Scientist: A histidine sits on a strand of the target, between a methionine-rich patch and a positively charged loop. The protein is the nitroimidazole reductase NimA from Veillonellaceae, and the binder is a 78-residue minibinder.

Target: MATPFANRRFITDEKIIREVLEACKIIHIGIQDGDGVYVVPTNYGYTYEDGKLTFFTHGARSGRKWDLIQKNPHVGFEIDTGFQLVDGGEVPCNFSNAYGSIIGSGRMSVVEDNEEKCRIMTNLMKVQADRDFSFTPAMVESLGVAKIEVEEFKCKSGYLYKQKQ

Starting binder: GIFEELAEALKNAKSDQEFFEKFAKTIKEMQDEGSSPEEFKEAFSIAMKNAKTEDQKILLRMLKPGFFADVFFDDFDR

Structure prediction before any mutation:
């Protein structure tokens, strides 16, 4: 069942899923708002262990996102690397678009414990910037911190992973 | 005022942790007092101007998108 773009099939390989998680920097979170959807793009951290994916986000201590998840904590999300033209050099048929994306849904909840906030913010710093940084309770007290416990997700990746080989 | 005090505290901070503890204290006070979105923008601007280390700069840049999404409906990472 291969097509010219067979590499666009869903990915189940954990290593490739982690590469997509590491390559993306922005999560788009969809939150129910009455009959509509409020979409929030923000930075993220994550853990991914034995197929269990959790995203971490931060913000101010109050605002629209926080009010909405109290009403309905079920959210959708999307991350992606964007599309990049992969230059085929002098062979035109080698030109393609590279991308990785993860889409899914889960439940978003506020993290209240300052020690847990510190661990989450350390994770965020590592994921976003590849920097080790220890947070103290005083540093995180001014932050709202949340997690999304993913219930279902799918990963897609294109030509990008052929180039890495 | 609060911005002059913030600038002085951040200038005199002796470590990344002290820098961010002082910044966080100001942000918490501003949230408690209901400061305007423009005042939060000014606080982040002051912090960036006084950032000395790469970790200080990187963390400030990382904090802006989520924080400003809550403070300004459409004003993050600007």
């Amino acid at each position: 069942m291969a097509t010219p773009f067979a590499n666009r099939r869903f990915i189940t390989d954990e290593k490739i899923i982690r590469e997509v998680l590491e390559a993306c920097k922005i999560i788009h979170i969809g939150i129910q708002d009455g009959d509509g959807v409020y979409v929030v793009p923000t930075n993220y951290g994550y853990t991914y262990e034995d197929g269990k994916l959790t995203f971490f986000t931060h913000g101010a201590r109050s605002g629209r996102k926080w009010d909405l998840i109290q009403k309905n904590p079920h959210v959708g999300f999307e991350i992606d690397t964007g599309f990049q033209l992969v230059d085929g050099g002098e062979v035109p048929c080698n030109f393609s678009n590279a991308y990785g994306s993860i889409i899914g849904s889960g439940r978003m909840s506020v993290v209240e414990d300052n020690e847990e906030k510190c661990r989450i913010m350390t994770n965020l710093m590592k994921v976003q910037a590849d920097r080790d940084f220890s947070f103290t309770p005083a540093m995180v007290e001014s932050l709202g911190v949340a997690k999304i416990e993913v219930e279902e997700f799918k990963c897609k990746s294109g030509y990008l992973y052929k180039q890495k080989q | 005022g609060i911005f002059e005090e913030l600038a002085e505290a951040l200038k005199n901070a002796k470590s990344d942790q002290e820098f961010f503890e002082k910044f966080a204290k100001t942000i918490k006070e501003m949230q408690d007092e209901g400061s305007s979105p423009e005042e939060f923008k000014e606080a982040f601007s002051i912090a960036m101007k006084n950032a000395k280390t790469e970790d200080q700069k990187i963390l400030l840049r990382m904090l802006k998108p989520g924080f400003f999404a809550d403070v300004f409906f459409d004003d993050f990472d600007r």

Colleague: That histidine is the target's H58, and the binder faces the site mainly with its second and fourth helices. Every structure and outcome here is predicted by a model, not measured. Replacements are always in the binder, and the partners they touch belong to the target.

Scientist: What do K28->L and D77->H do? K28 lies against target E141, near the like-charged R61, while D77, in a loop, has no lasting partner.

Colleague: Predicted binding is stronger, and this becomes the working design. L28 rests on R61, E141 and S142, and H77 hydrogen-bonds to R64. Either relieved repulsion or the new bond could be responsible.

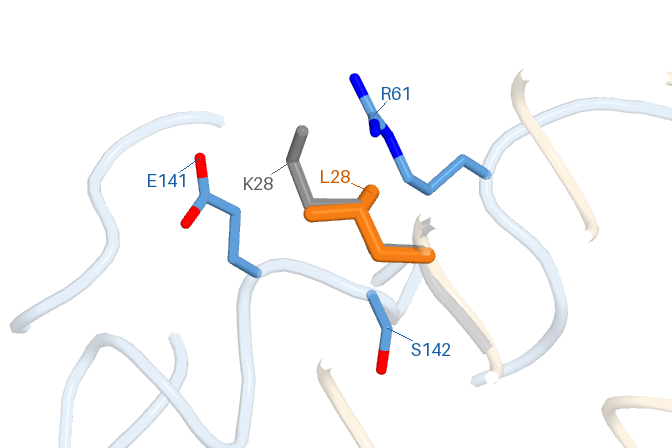
K28->L beside target R61, E141 and S142, with the old side chain gray, the new one orange and target residues blue. Each close-up shows one of several predicted models, with close polar atoms joined by dashes; the text counts only contacts that most of the models share.

Scientist: And Q31->M, L63->E and F73->Q? Q31 hydrogen-bonds to the target backbone at R61 and S142, L63 contacts H58 and L143, and F73 grazes Y38.

Colleague: That variant ranks lower. Q73 gains a backbone bond to R64, but M31 loses glutamine's bonds and E63 puts a charge against L143, both plausible costs.

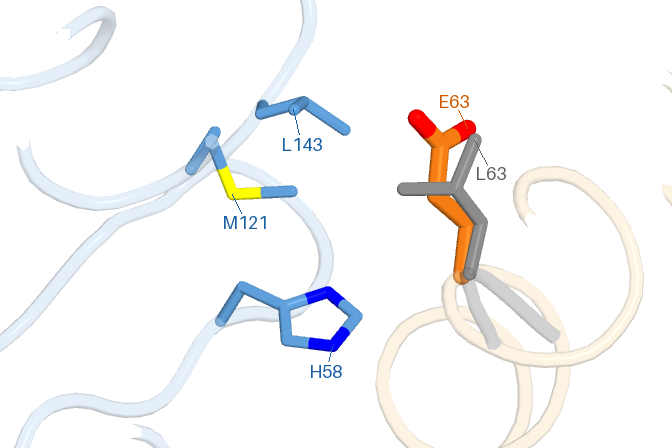
L63->E with target H58, M121 and L143.

Scientist: What about M62->E, G66->D and A69->V in the fourth helix? M62 nestles among target L124, M125 and Q128, its backbone bonding to N43 and H58. G66 skims T42 and H58 through A60, and A69 skims Y38 and V40.

Colleague: By the model it is far less likely to bind, and no reliable pose emerges. Burying acids in a greasy patch and a tight gap may be too costly.

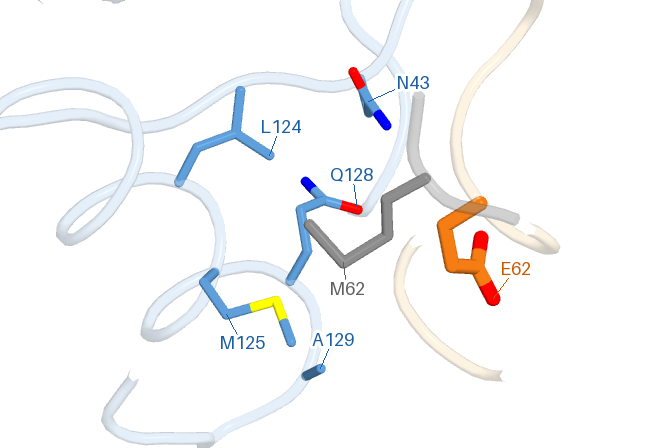
M62->E laid onto the earlier pose, with target N43, L124, M125 and Q128.

Scientist: Suppose E21->Y comes with G66->I. E21 hydrogen-bonds to target T136 and touches A138, and G66 has no side chain.

Colleague: Predicted binding is much weaker. Y21 keeps A138 but loses the bond. I66 presses on G59 and L143 while binder I27 loses S142, suggesting that the bulk displaces the binder.

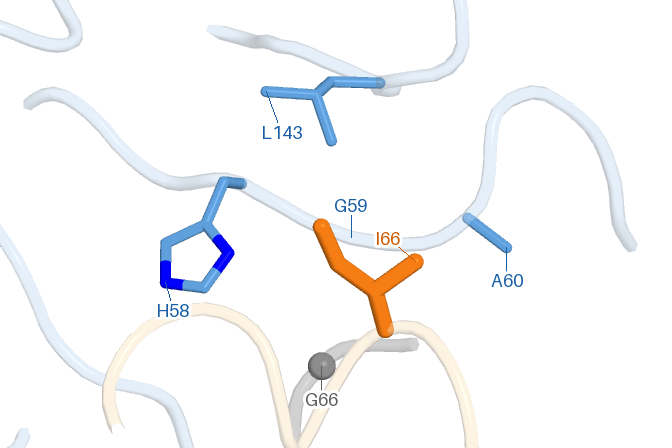
G66->I near target H58, G59, A60 and L143, with the old binder laid onto the new pose.

Scientist: How do E21->H and Q31->R fare, at the positions bonded to target T136 and the R61 and S142 backbone?

Colleague: The pair is computed to be unfavorable. H21 touches A138 and M139, and R31 bonds to the S62 backbone instead. Losing the original hydrogen bonds probably outweighs these contacts.

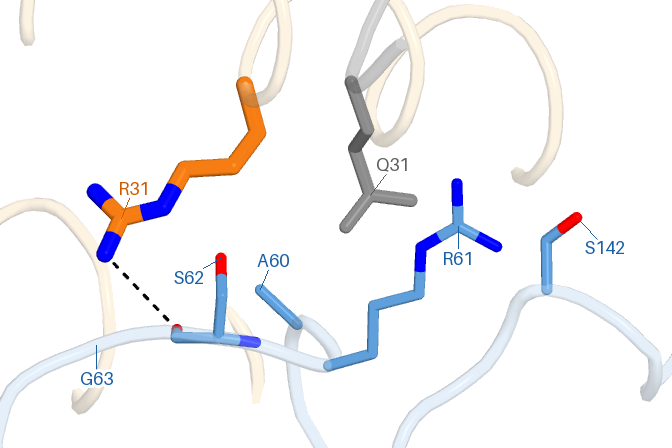
Q31->R with target R61, S62 and S142.

Scientist: Take E21->Q, I58->R and D70->S. Besides E21's bond to T136, binder I58 leans on target M125 and R131, and D70 bonds to A60 and W66 and pairs with K65.

Colleague: It ranks far lower, with no trustworthy pose. Arginine could repel R131, and serine cannot form aspartate's salt bridge, but the effects are inseparable.

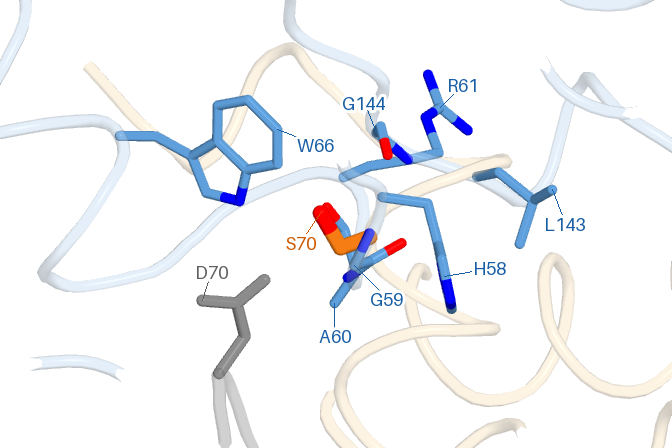
D70->S laid onto the earlier pose, with target A60, R61 and W66.

Scientist: What if E21->Q accompanies Q17->E instead? Q17 touches target T136 and M139, next to E21's hydrogen bond.

Colleague: Predicted binding is sharply reduced. E17 keeps only T136, and Q21 hardly reaches the target. A carboxylate may accept T136's hydrogen bond better than an amide does, though the loss of M139 could also matter.

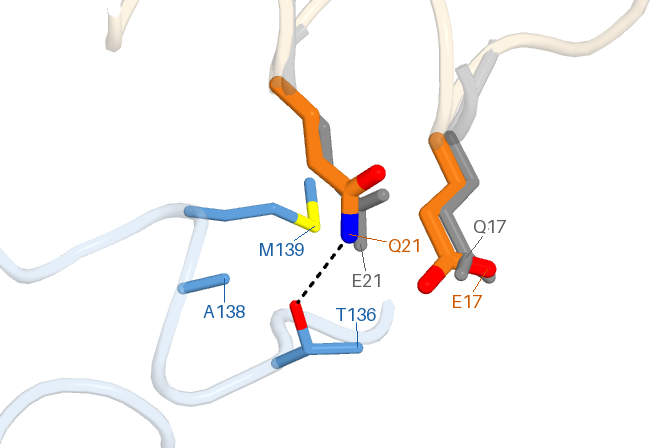
E21->Q and Q17->E with target T136, A138 and M139.

Scientist: And E21->R with L59->M? E21 holds target T136, while L59 sits against M125, F133 and F135.

Colleague: The model finds this strongly unfavorable. M59 retains all those partners, but R21 only brushes A138 and M139, and binder I58 loses M125. The missing T136 bond is again a suspect.

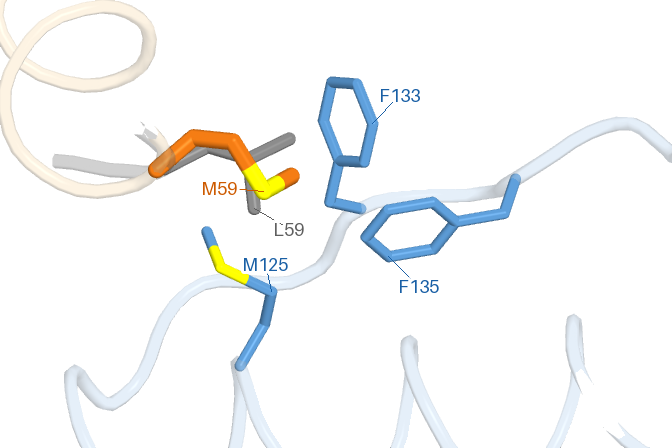
L59->M with target M125, F133 and F135.

Scientist: Consider L59->K, M62->R and D74->E. L59 and M62 cover the patch around target M125, and D74 touches G63.

Colleague: The variant is much less likely to bind, by the model, which cannot place it with confidence. Charged groups would presumably give up water here without finding compensating partners.

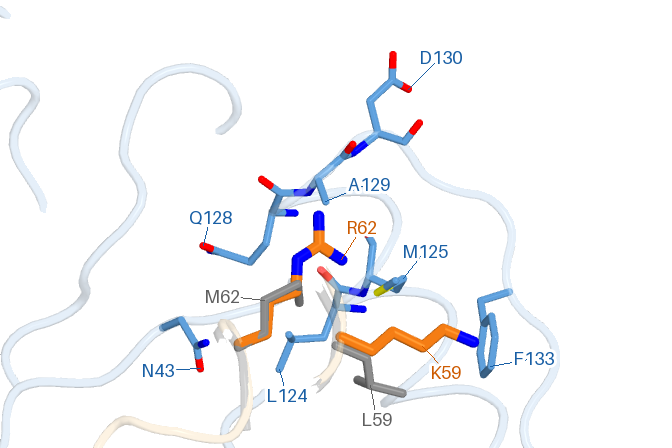
M62->R and L59->K laid onto the earlier pose, with target L124, M125, Q128 and F133.

Scientist: What of Q17->D and Q31->E? Q17 contacts target T136 and M139, and Q31 bonds to the backbone at R61 and S142.

Colleague: Predicted binding is weaker. D17 loses T136, and E31 trades its backbone bonds for a salt bridge to R61. Glutamate cannot donate hydrogen bonds as glutamine does, which may matter more than charge pairing.

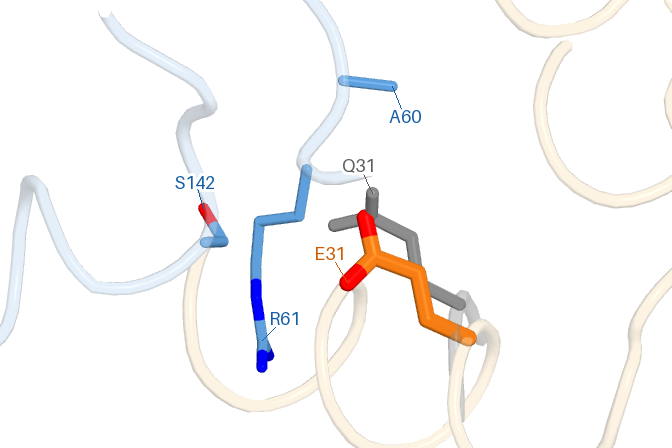
Q31->E with target A60, R61 and S142.

Scientist: How about L63->E with D74->E? L63 rests on target H58 and L143, and D74 on G63.

Colleague: This ranks much lower. E63 almost loses contact, and E74 bonds to the R64 backbone but approaches the target's acidic D67. Lost hydrophobic contact and repulsion could both contribute.

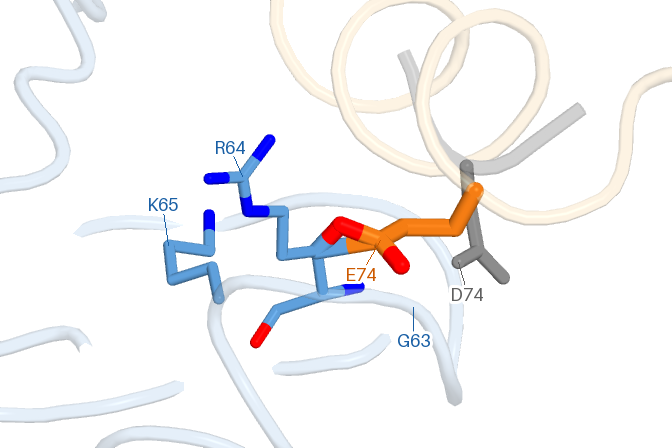
D74->E with target G63, R64 and K65.

Scientist: What happens with A24->S and D75->A? A24 touches target M139, and the loop residue D75 has no regular partner.

Colleague: Predicted binding is improved, and both enter the working design. S24 keeps M139 and hydrogen-bonds to the backbone of A138, M139 and S142, and to the S142 side chain. A small hydroxyl seems well suited to this helix end. A75 still has no steady contact, though an indirect effect is possible.

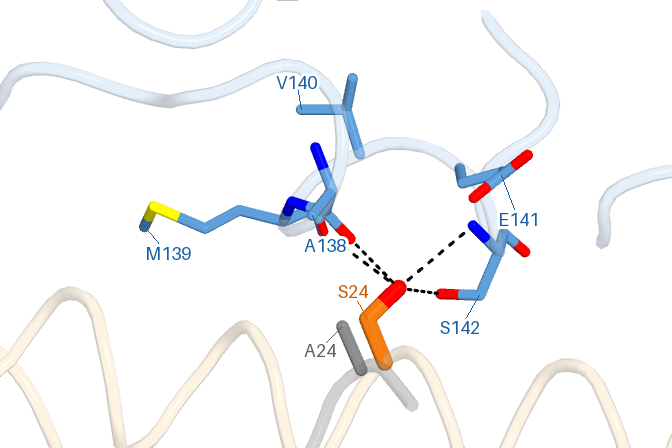
A24->S with target A138, M139 and S142.

Scientist: And F20->M with D55->A? F20 lies on target F133 and M139, while D55 touches F133 and forms a salt bridge with R131.

Colleague: They are computed to be highly unfavorable, leaving the pose uncertain. An aromatic ring and a charge pair vanish together, and either might anchor this edge.

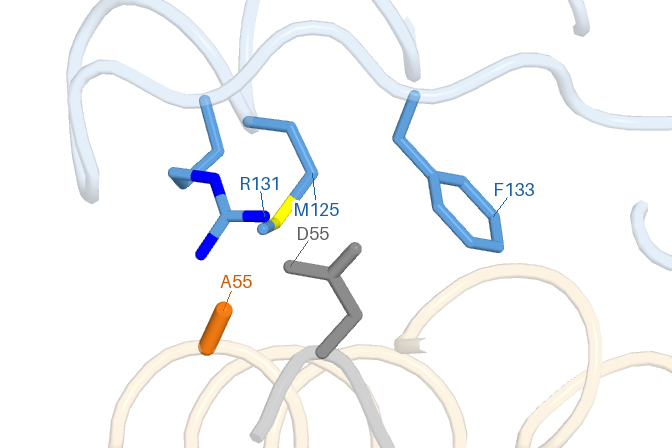
D55->A with target M125, R131 and F133.

Scientist: What about L28->K, M62->L and P65->S? L28 touches target R61, E141 and S142, M62 occupies the patch at L124, M125 and Q128, and P65 grazes P41 and N43.

Colleague: By the model this is more likely to bind, so it becomes the working design. L62 preserves the hydrophobic contacts and the backbone bond to H58, and S65 hydrogen-bonds to N43. Removing proline may also steady the helix. K28 keeps leucine's partners despite R61's charge, so leucine there appears dispensable.

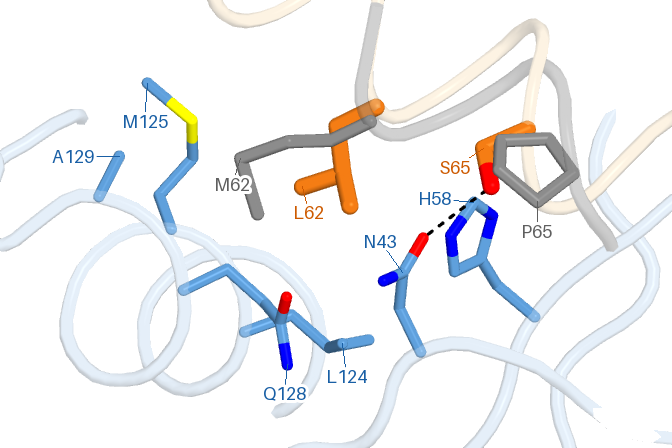
M62->L and P65->S with target N43, H58, L124, M125 and Q128.

Scientist: Do D16->N, E21->D and L63->I make a difference? D16 touches target F133, E21 holds T136 and A138, and L63 meets L143.

Colleague: Predicted binding is reduced. N16 keeps F133, and D21 still bonds to T136 but loses A138, while I63 scarcely reaches L143. Length and branching apparently matter even when the chemistry is similar.

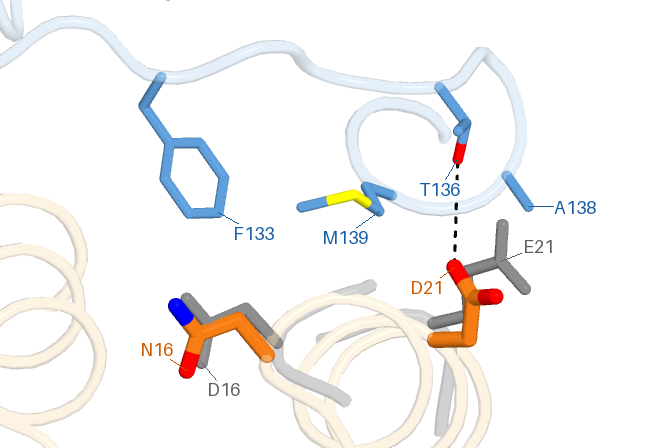
E21->D and D16->N with target F133, T136 and A138.

Scientist: Then I58->E, L62->Y and F67->G? Binder I58 contacts target M125 and R131, L62 sits by L124 and M125, and F67 covers A60.

Colleague: The variant ranks far lower, and its placement is unreliable. Tyrosine may be too large, while glutamate and glycine remove hydrophobic surface.

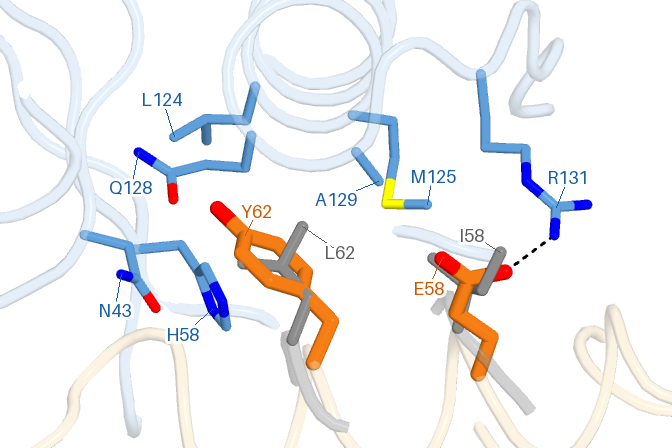
L62->Y and I58->E with target L124, M125, Q128 and R131.

Scientist: And Q31->W with G66->R? Q31 bonds to the target backbone at R61 and S142, and G66 lightly touches T42, N43 and H58 through A60.

Colleague: Predicted binding is far weaker. W31 moves onto A60 and S62 without those bonds. R66 contacts T42 and H58 and bonds to the P41 backbone, but nears the positive K65. Crowding and repulsion plausibly add to the loss.

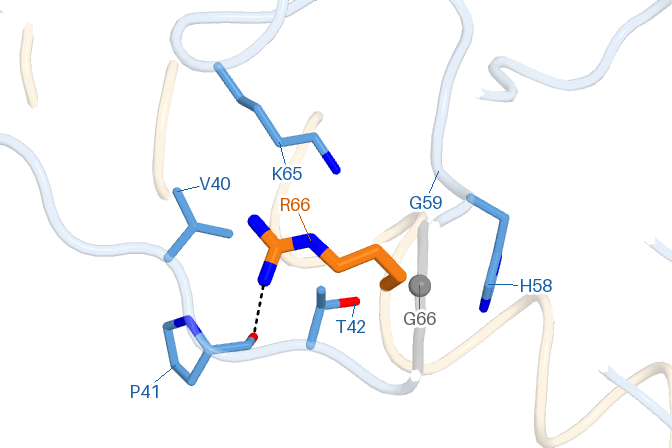
G66->R with target P41, T42, H58 and K65.

Scientist: Which design is best overall?

Colleague: The one carrying A24->S, M62->L, P65->S, D75->A and D77->H, with K28 restored. It ranks far above the start, and its predicted interface is confident.

Final binder: GIFEELAEALKNAKSDQEFFEKFSKTIKEMQDEGSSPEEFKEAFSIAMKNAKTEDQKILLRLLKSGFFADVFFDAFHR

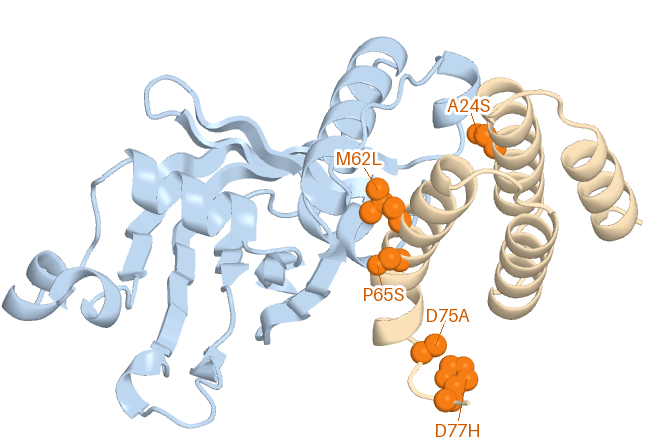
The final complex, with the target pale blue, the binder pale orange and side chains that differ from the start as orange spheres.

Scientist: So what does this target want?

Colleague: The replacements came in groups, so individual roles are inferred. The predictions favor hydrophobic binder residues at F20, I58, L59, L62 and L63, covering target L124, M125, F133, F135, M139 and L143, with F67 over A60.

Around these they favor precise hydrogen bonds: E21 to target T136, S24 around S142, Q31 to the backbone at R61 and S142, and S65 to N43. Binder acids D32, D55 and D74 pair with target R61, R131 and R64, and D70 bonds to Y38 and the backbone at R64 and K65.

They disfavor charges at the hydrophobic positions, anything larger than glycine at binder position 66, and replacing E21 or Q31, even with close relatives.